# Mutating a nanobody against a phage XkdN-like protein

The starting design is a 120-residue nanobody directed at a phage XkdN-like protein, or possibly one domain of it. All structures and binding effects described here are computed, not measured.

Target: MQEAFYKENAKAFRERECSIAPRFQRDGKEMLWKIRAISQAENAEIWKKSGEDPKRYESMVLAASVVFPDLKGADLQDSYGVMGAENLLEKMLTAGEFASLQEAVEAVNQ

Starting nanobody: QVQLQESGGGLVQAGGSLRLSCAASGSNFEDLTMGWYRQAPGKQRELLASISTGGSKKYADSVKDRFTISRDNAKNTVYLQINSLKPEDTAVYYCNSARRGPTGLLRSYWGQGTQVTVSS

Predicted starting complex, target first:
């Protein structure tokens, strides 16, 4: 009964593969993004680390939620001339793609 | 859905002052954290000031002597008083609001921006 709430008996947080930015392709095929849910502890820590700045929080939450592509990859960040996964998202995505990622992240945290 | 409309920008001489206004609609204003950002050409958008639902204010170090944020909940409006303006303050100024959505994550909303141009 209560053992159903133990970590080892609970299902893992949701992950989903989503179409976020179709212009990123390999061999003419769109590369899907993999998005995960975050814990409330992660959410609270991101808010603190953002300096309670909603703009920084927003990009940081998205960056923490992306499993693929690897936004922490140094080569990827260098190709856009930025440091930090949250800054990478703002540089690499159009406004519409950024909004699509926000919607996907909200959905997996439902 | 929150909609934000900035006003009060314009051309002003160095040393002058402006008061920027941001009217919010589409949500209970008293539940919104409000903020002001600016973005100069070729630079990142930077947070200048924020004001919490409880009225607590925060400022970027670069502007804390010269800028004052305030809110009027009766008018659903947040203000930014910008004094002792310098040419380097030239930028588009953006209003931002943030609210917690049903998932517990914060979502922010932006106005279209208002141009402030400071001439020597």
């Amino acid at each position: 009964m209560q053992e159903a709430f133990y970590k080892e008996n609970a299902k893992a947080f949701r992950e989903r593969e989503c179409s976020i930015a179709p212009r990123f392709q390999r061999d003419g095929k769109e590369m899907l993004w993999k998005i995960r849910a975050i814990s409330q502890a992660e959410n609270a820590e991101i808010w603190k680390k953002s300096g309670e700045d909603p703009k920084r929080y927003e990009s940081m939450v998205l960056a923490a939620s992306v499993v693929f592509p690897d936004l922490k990859g140094a080569d990827l960040q260098d190709s856009y001339g930025v440091m930090g996964a949250e800054n990478l998202l703002e540089k690499m995505l159009t406004a519409g793609e950024f909004a699509s990622l926000q919607e996907a992240v909200e959905a997996v945290n439902q | 859905q929150v909609q934000l409309q900035e006003s009060g920008g314009g051309l002003v001489q160095a040393g002058g002052s402006l008061r920027l206004s941001c009217a919010a609609s589409g949500s209970n204003f008293e539940d919104l954290t409000m903020g002001w950002y600016r973005q100069a050409p070729g630079k990142q958008r930077e947070l200048l000031a924020s004001i919490s639902t409880g009225g607590s204010k925060k400022y970027a170090d670069s502007v804390k002597d010269r800028f004052t944020i305030s809110r009027d909940n009766a008018k659903n409006t947040v203000y930014l008083q910008i004094n002792s303006l310098k040419p380097e303050d030239t930028a588009v100024y953006y209003c931002n609001s943030a609210r917690r959505g049903p998932t517990g994550l914060l979502r922010s909303y932006w106005g279209q921006g208002t141009q402030v141009t400071v001439s020597s």

Residues are numbered sequentially along each chain, without an antibody numbering scheme.

The nanobody lies across a mostly helical site. In CDR3, Ala98 touches target Pro54, Thr103 through Leu105 meet target Asn43, Asn109 and Gln110, and Leu106 rests against target Trp47 and Tyr57. Arg107 forms a salt bridge with target Glu106, and Ser108 hydrogen-bonds to target Glu58. Framework residues Tyr37, Arg45, Leu47 and Trp110 gather around target Asp53 and Lys55, while CDR2's Lys58 pairs with target Glu52.

Each mutant is built from and compared with the parent, meaning the best design so far.

## R100E+S108Y

In this model, R100E+S108Y appears to leave the nanobody far worse at binding. In the parent, Arg100 only grazes target Asn43, while Ser108 hydrogen-bonds to target Glu58. The mutant cannot be placed reliably. Tyrosine may crowd the serine's spot, or the new negative charge may suit this acidic surface poorly.

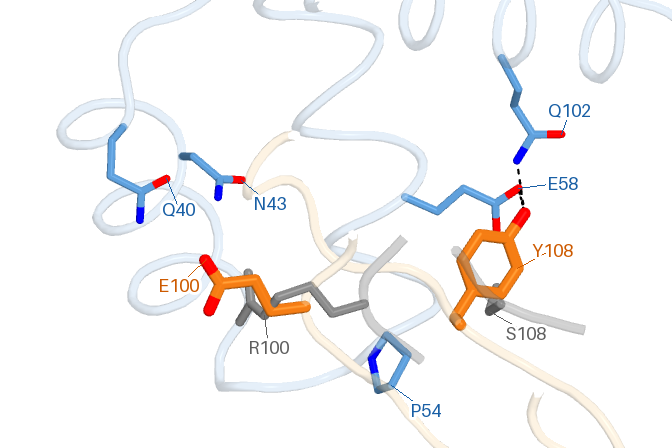
R100E+S108Y near target Asn43 and Glu58, with old side chains gray, new ones orange and target residues blue. Dashes in these pictures mark polar contacts in a single prediction; some don't hold up in repeat predictions, and the text doesn't count them.

## T103I+L105Y

Given T103I+L105Y, the nanobody is expected to bind far worse. The parent's Thr103 lies against target Asn109 and Gln110, and Leu105 against target Asn43 and Asn109. No dependable arrangement emerges for the mutant, perhaps because this stretch of CDR3 has little room for added bulk.

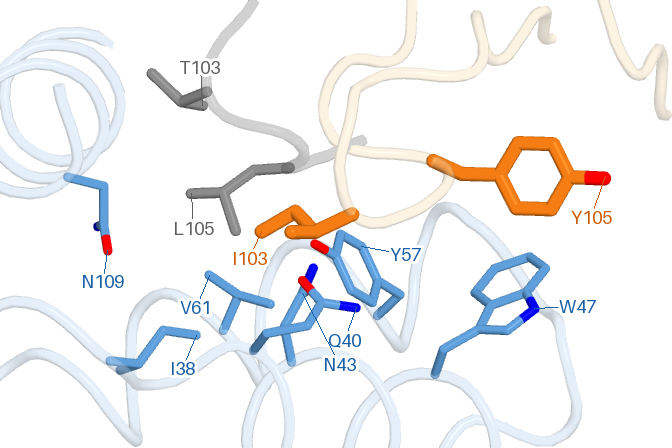
T103I+L105Y laid onto the parent's pose, near target Ile38, Asn43 and Asn109.

## K57T+L106P

With K57T+L106P, predicted association deteriorates sharply, and the mutant's position is uncertain. CDR2's Lys57 has no steady target contact, but Leu106 touches target Trp47 and Tyr57 and hydrogen-bonds to the latter through its backbone. Proline restricts the backbone and lacks an amide hydrogen, making it the likelier cause.

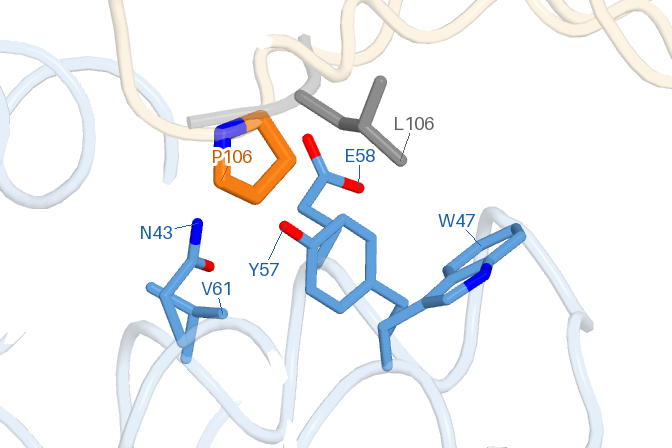
L106P beside target Trp47 and Tyr57.

## G101L

The G101L mutant is expected to associate more readily than the parent. Gly101 in CDR3 has no lasting contact, whereas leucine lies against target Glu106, although the nanobody's Leu105 loses touch with target Asn43. Even a charged residue has methylene groups that a nonpolar neighbor can cover, which may explain the gain. This mutant becomes the parent.

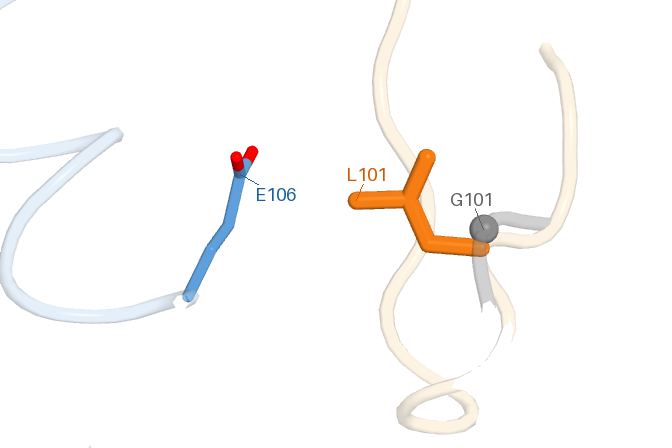
G101L beside target Glu106.

## N96H+L101F

Carrying N96H+L101F, the nanobody falls far short of the parent in modelled binding. Asn96, at the base of CDR3, only brushes target Pro54, and Leu101 covers target Glu106. Either new ring could be too bulky, but the mutant has no trustworthy pose to examine.

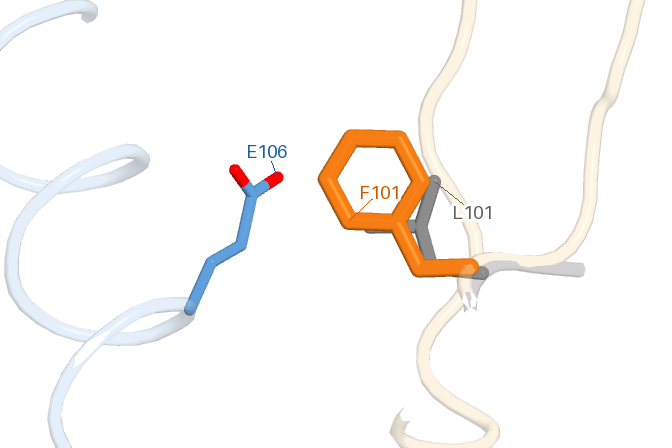
L101F beside target Glu106.

## A98L+L106R

The prediction for A98L+L106R is better binding. Leu98 keeps alanine's contact with target Pro54 and also reaches target Trp47. Arg106 preserves leucine's contacts with target Trp47 and Tyr57, including the backbone hydrogen bond, while the nanobody's Leu105 gains target Ile38 and regains Asn43.

Leucine plausibly fills space beside the rings, and arginine's flat, charged tip suits aromatic faces, though this pair cannot apportion the credit. Both mutations are carried forward.

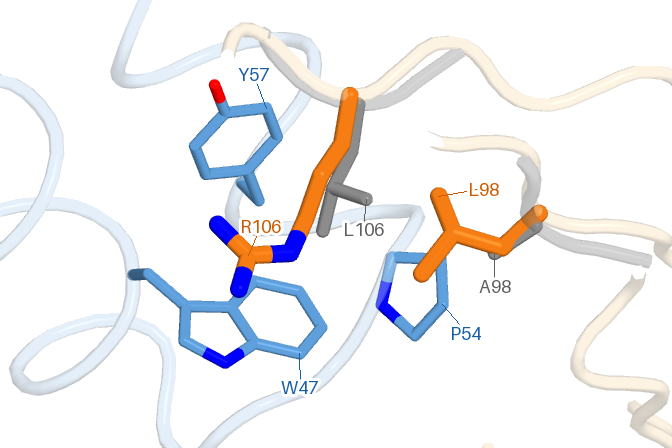
A98L+L106R with target Trp47, Pro54 and Tyr57.

## K58Y+R106V

In the model, K58Y+R106V appears to leave the nanobody much poorer at binding, with no convincing placement. Tyrosine cannot reproduce Lys58's salt bridge to target Glu52, and short, branched valine may not span target Trp47 and Tyr57 as Arg106 does. Either loss could matter.

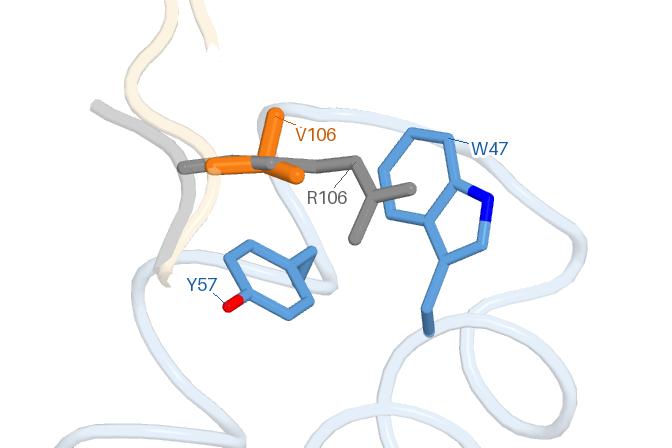
R106V beside target Trp47 and Tyr57.

## S52T+G54D

If the nanobody receives S52T+G54D, it is predicted to bind better. Neither CDR2 position contacts the target steadily, before or after. Elsewhere, Arg107 gains a hydrogen bond to target Gln102 and Ser108 loses one to target Glu58. The effect may be indirect, as the contacts offer no clear explanation. Both mutations join the parent.

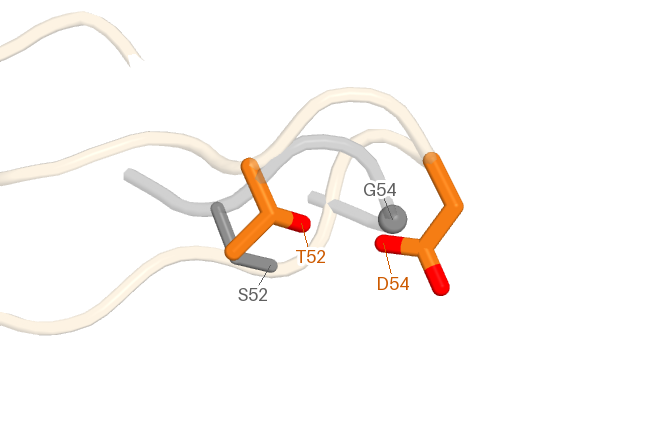
S52T+G54D, with no target residue close enough to draw.

## L101R

With L101R, modelled association seems to deteriorate. Arginine keeps leucine's contact with target Glu106 and adds a salt bridge, and the nanobody's Thr103 also engages that glutamate. However, Arg107 loses its own bridge to Glu106 and its hydrogen bond to target Gln102. At target Glu58, a hydrogen bond from Trp110 gives way to one from Ser108's backbone. The two arginines may compete, so the new salt bridge merely displaces an existing one.

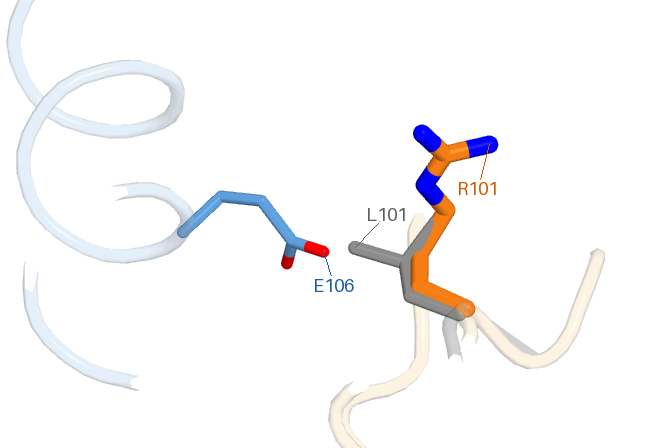
L101R beside target Glu106.

## R106E+R107K

The R106E+R107K mutant is predicted to associate far less readily, and it finds no reliable pose. Glutamate puts a negative charge where Arg106 meets the electron-rich rings of target Trp47 and Tyr57. Lysine keeps Arg107's charge but lacks its branched tip, which may be needed to engage target Gln102 and Glu106 together.

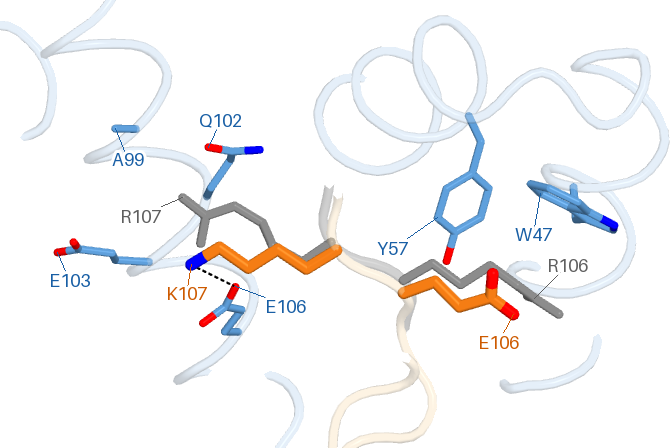
R106E+R107K near target Trp47, Tyr57, Gln102 and Glu106.

## G104E

Carrying G104E alone, the nanobody greatly underperforms the parent in computed binding. Gly104 hydrogen-bonds through its backbone to target Asn43, and the mutant's placement is unresolved. The loop may need glycine's small size or backbone freedom, and nearby target Glu58 and Glu106 could repel another acid.

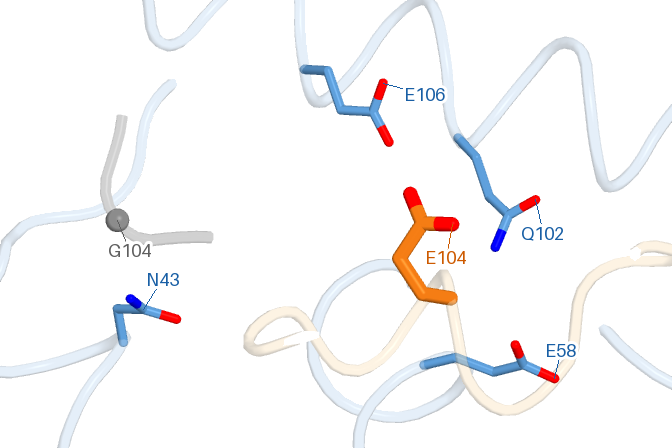
G104E laid onto the parent's pose, near target Asn43, Glu58, Gln102 and Glu106.

## L98Y

For L98Y, the expectation is weaker binding. Tyrosine touches target Trp47 and Pro54 just as leucine does, so the contacts do not explain the decline. Its rigid ring may simply fit less comfortably.

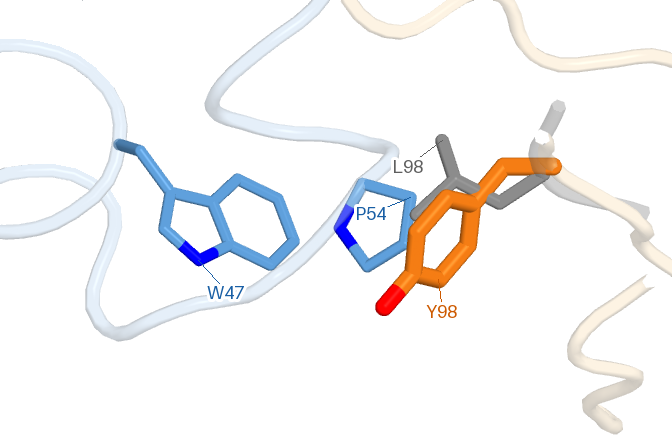
L98Y with target Trp47 and Pro54.

## K57T+L98A

In this model, K57T+L98A appears to weaken binding greatly. The nanobody's position 57 stays clear of the target, while alanine at 98 keeps target Pro54 but no longer reaches Trp47. Arg107 also lets go of target Gln102, and Tyr37 loses its hydrogen bond to the backbone of target Lys55. This suggests that leucine's reach matters, although K57T could contribute.

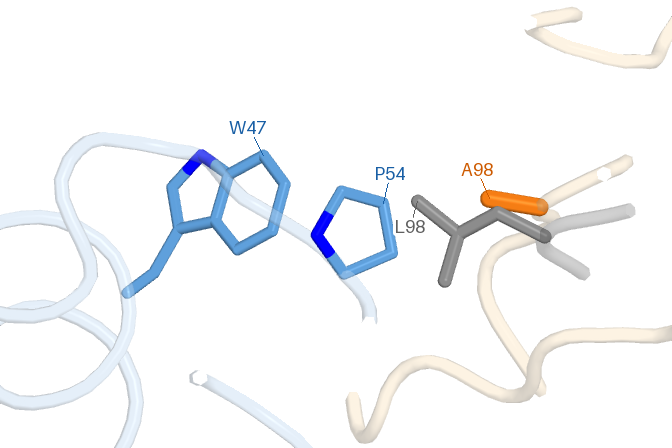
L98A with target Trp47 and Pro54.

## L105T+R106L

Given L105T+R106L, the nanobody is expected to bind much worse, and its pose is in doubt. Threonine may be too short and polar to replace Leu105 against target Ile38, Asn43 and Asn109. Leucine at 106 contacts target Trp47 and Tyr57 in earlier parents, which casts suspicion on L105T, but giving up arginine may also be costly.

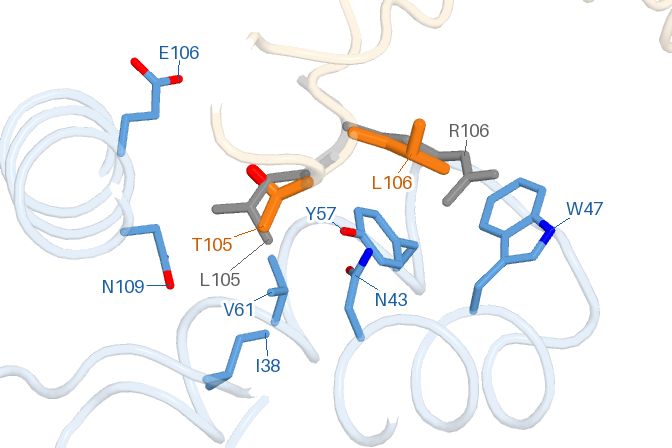
L105T+R106L near target Ile38, Asn43, Trp47, Tyr57 and Asn109.

## T103V+R106Q

With T103V+R106Q, predicted association falls steeply, leaving no credible pose. Valine keeps Thr103's shape but removes a hydroxyl beside polar target Asn109 and Gln110. Glutamine shortens and neutralizes the side chain facing target Trp47 and Tyr57. This mutant alone cannot separate the two effects.

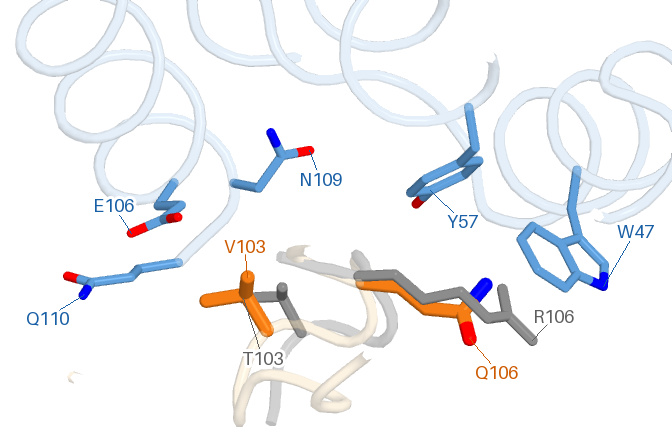
T103V+R106Q near target Trp47, Tyr57, Asn109 and Gln110.

## R106Q

The single mutant R106Q is expected to associate far less readily than the parent. Glutamine retains arginine's contact and backbone hydrogen bond with target Tyr57 but loses Trp47. Ser108 gains hydrogen bonding to target Glu58, yet Tyr37 releases target Lys55 and Arg107 loses its bond to target Gln102.

Both leucine and arginine reach target Trp47 from here, so covering that ring seems important. R106Q could account for much of the preceding result, leaving T103V's effect unknown.

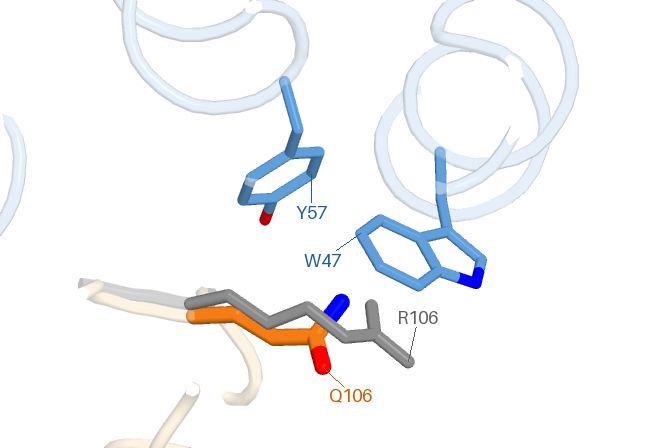
R106Q beside target Trp47 and Tyr57.

## L105K+S108G

Carrying L105K+S108G, the nanobody trails the parent by a wide margin in predicted binding. It adopts a different pose, in which neither new residue holds a steady target contact. Leu105's contacts with target Ile38, Asn43 and Asn109 disappear, as does Ser108's light touch on target Pro54 and Glu58. Lysine may be hard to bury at 105, and glycine may loosen the loop.

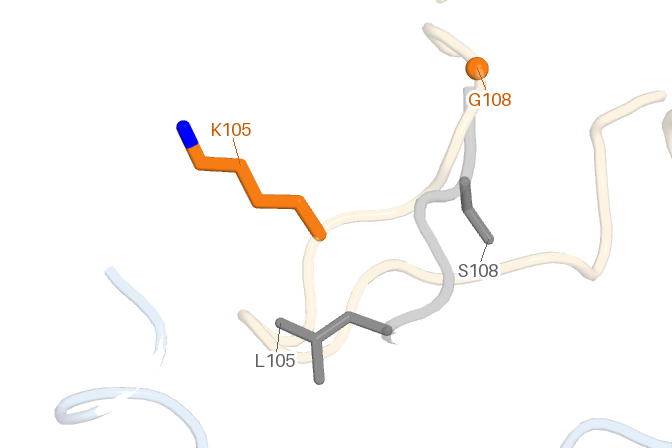
L105K+S108G with the parent laid onto the new pose and no target residue close enough to draw.

## The final design

The best design carries S52T+G54D+A98L+G101L+L106R. It is predicted to bind far better than the starting nanobody, with a confidently modelled interface.

Final nanobody: QVQLQESGGGLVQAGGSLRLSCAASGSNFEDLTMGWYRQAPGKQRELLASITTDGSKKYADSVKDRFTISRDNAKNTVYLQINSLKPEDTAVYYCNSLRRLPTGLRRSYWGQGTQVTVSS

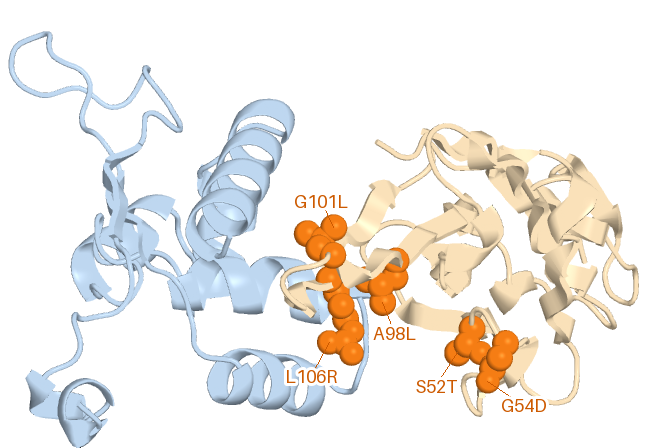
The whole final complex, with the target pale blue, the nanobody pale orange and mutated side chains as orange spheres.

## What this target wants

The predictions favor a CDR3 that covers target Trp47 from two positions: leucine at 98, which also meets target Pro54, and arginine at 106, which also meets target Tyr57. At target Glu106, they favor nonpolar Leu101 alongside Arg107, which supplies the salt bridge and reaches target Gln102. Gly104 is best kept, as are Thr103 and Leu105 against the target's Asn109 region, though those two are only tested in pairs.

Outside CDR3, the favored design retains Lys58 opposite target Glu52 and the framework contacts of Tyr37, Arg45, Leu47 and Trp110 around target Asp53, Lys55 and Glu58. The Thr52 and Asp54 pair in CDR2 is favored without a clear contact explanation.

The predictions argue against tyrosine at nanobody position 98, a competing arginine at 101, glutamate at 104 and glutamine at 106. Evidence from paired mutations also discourages shrinking Leu98, replacing Leu105, or putting proline, valine or glutamate at 106.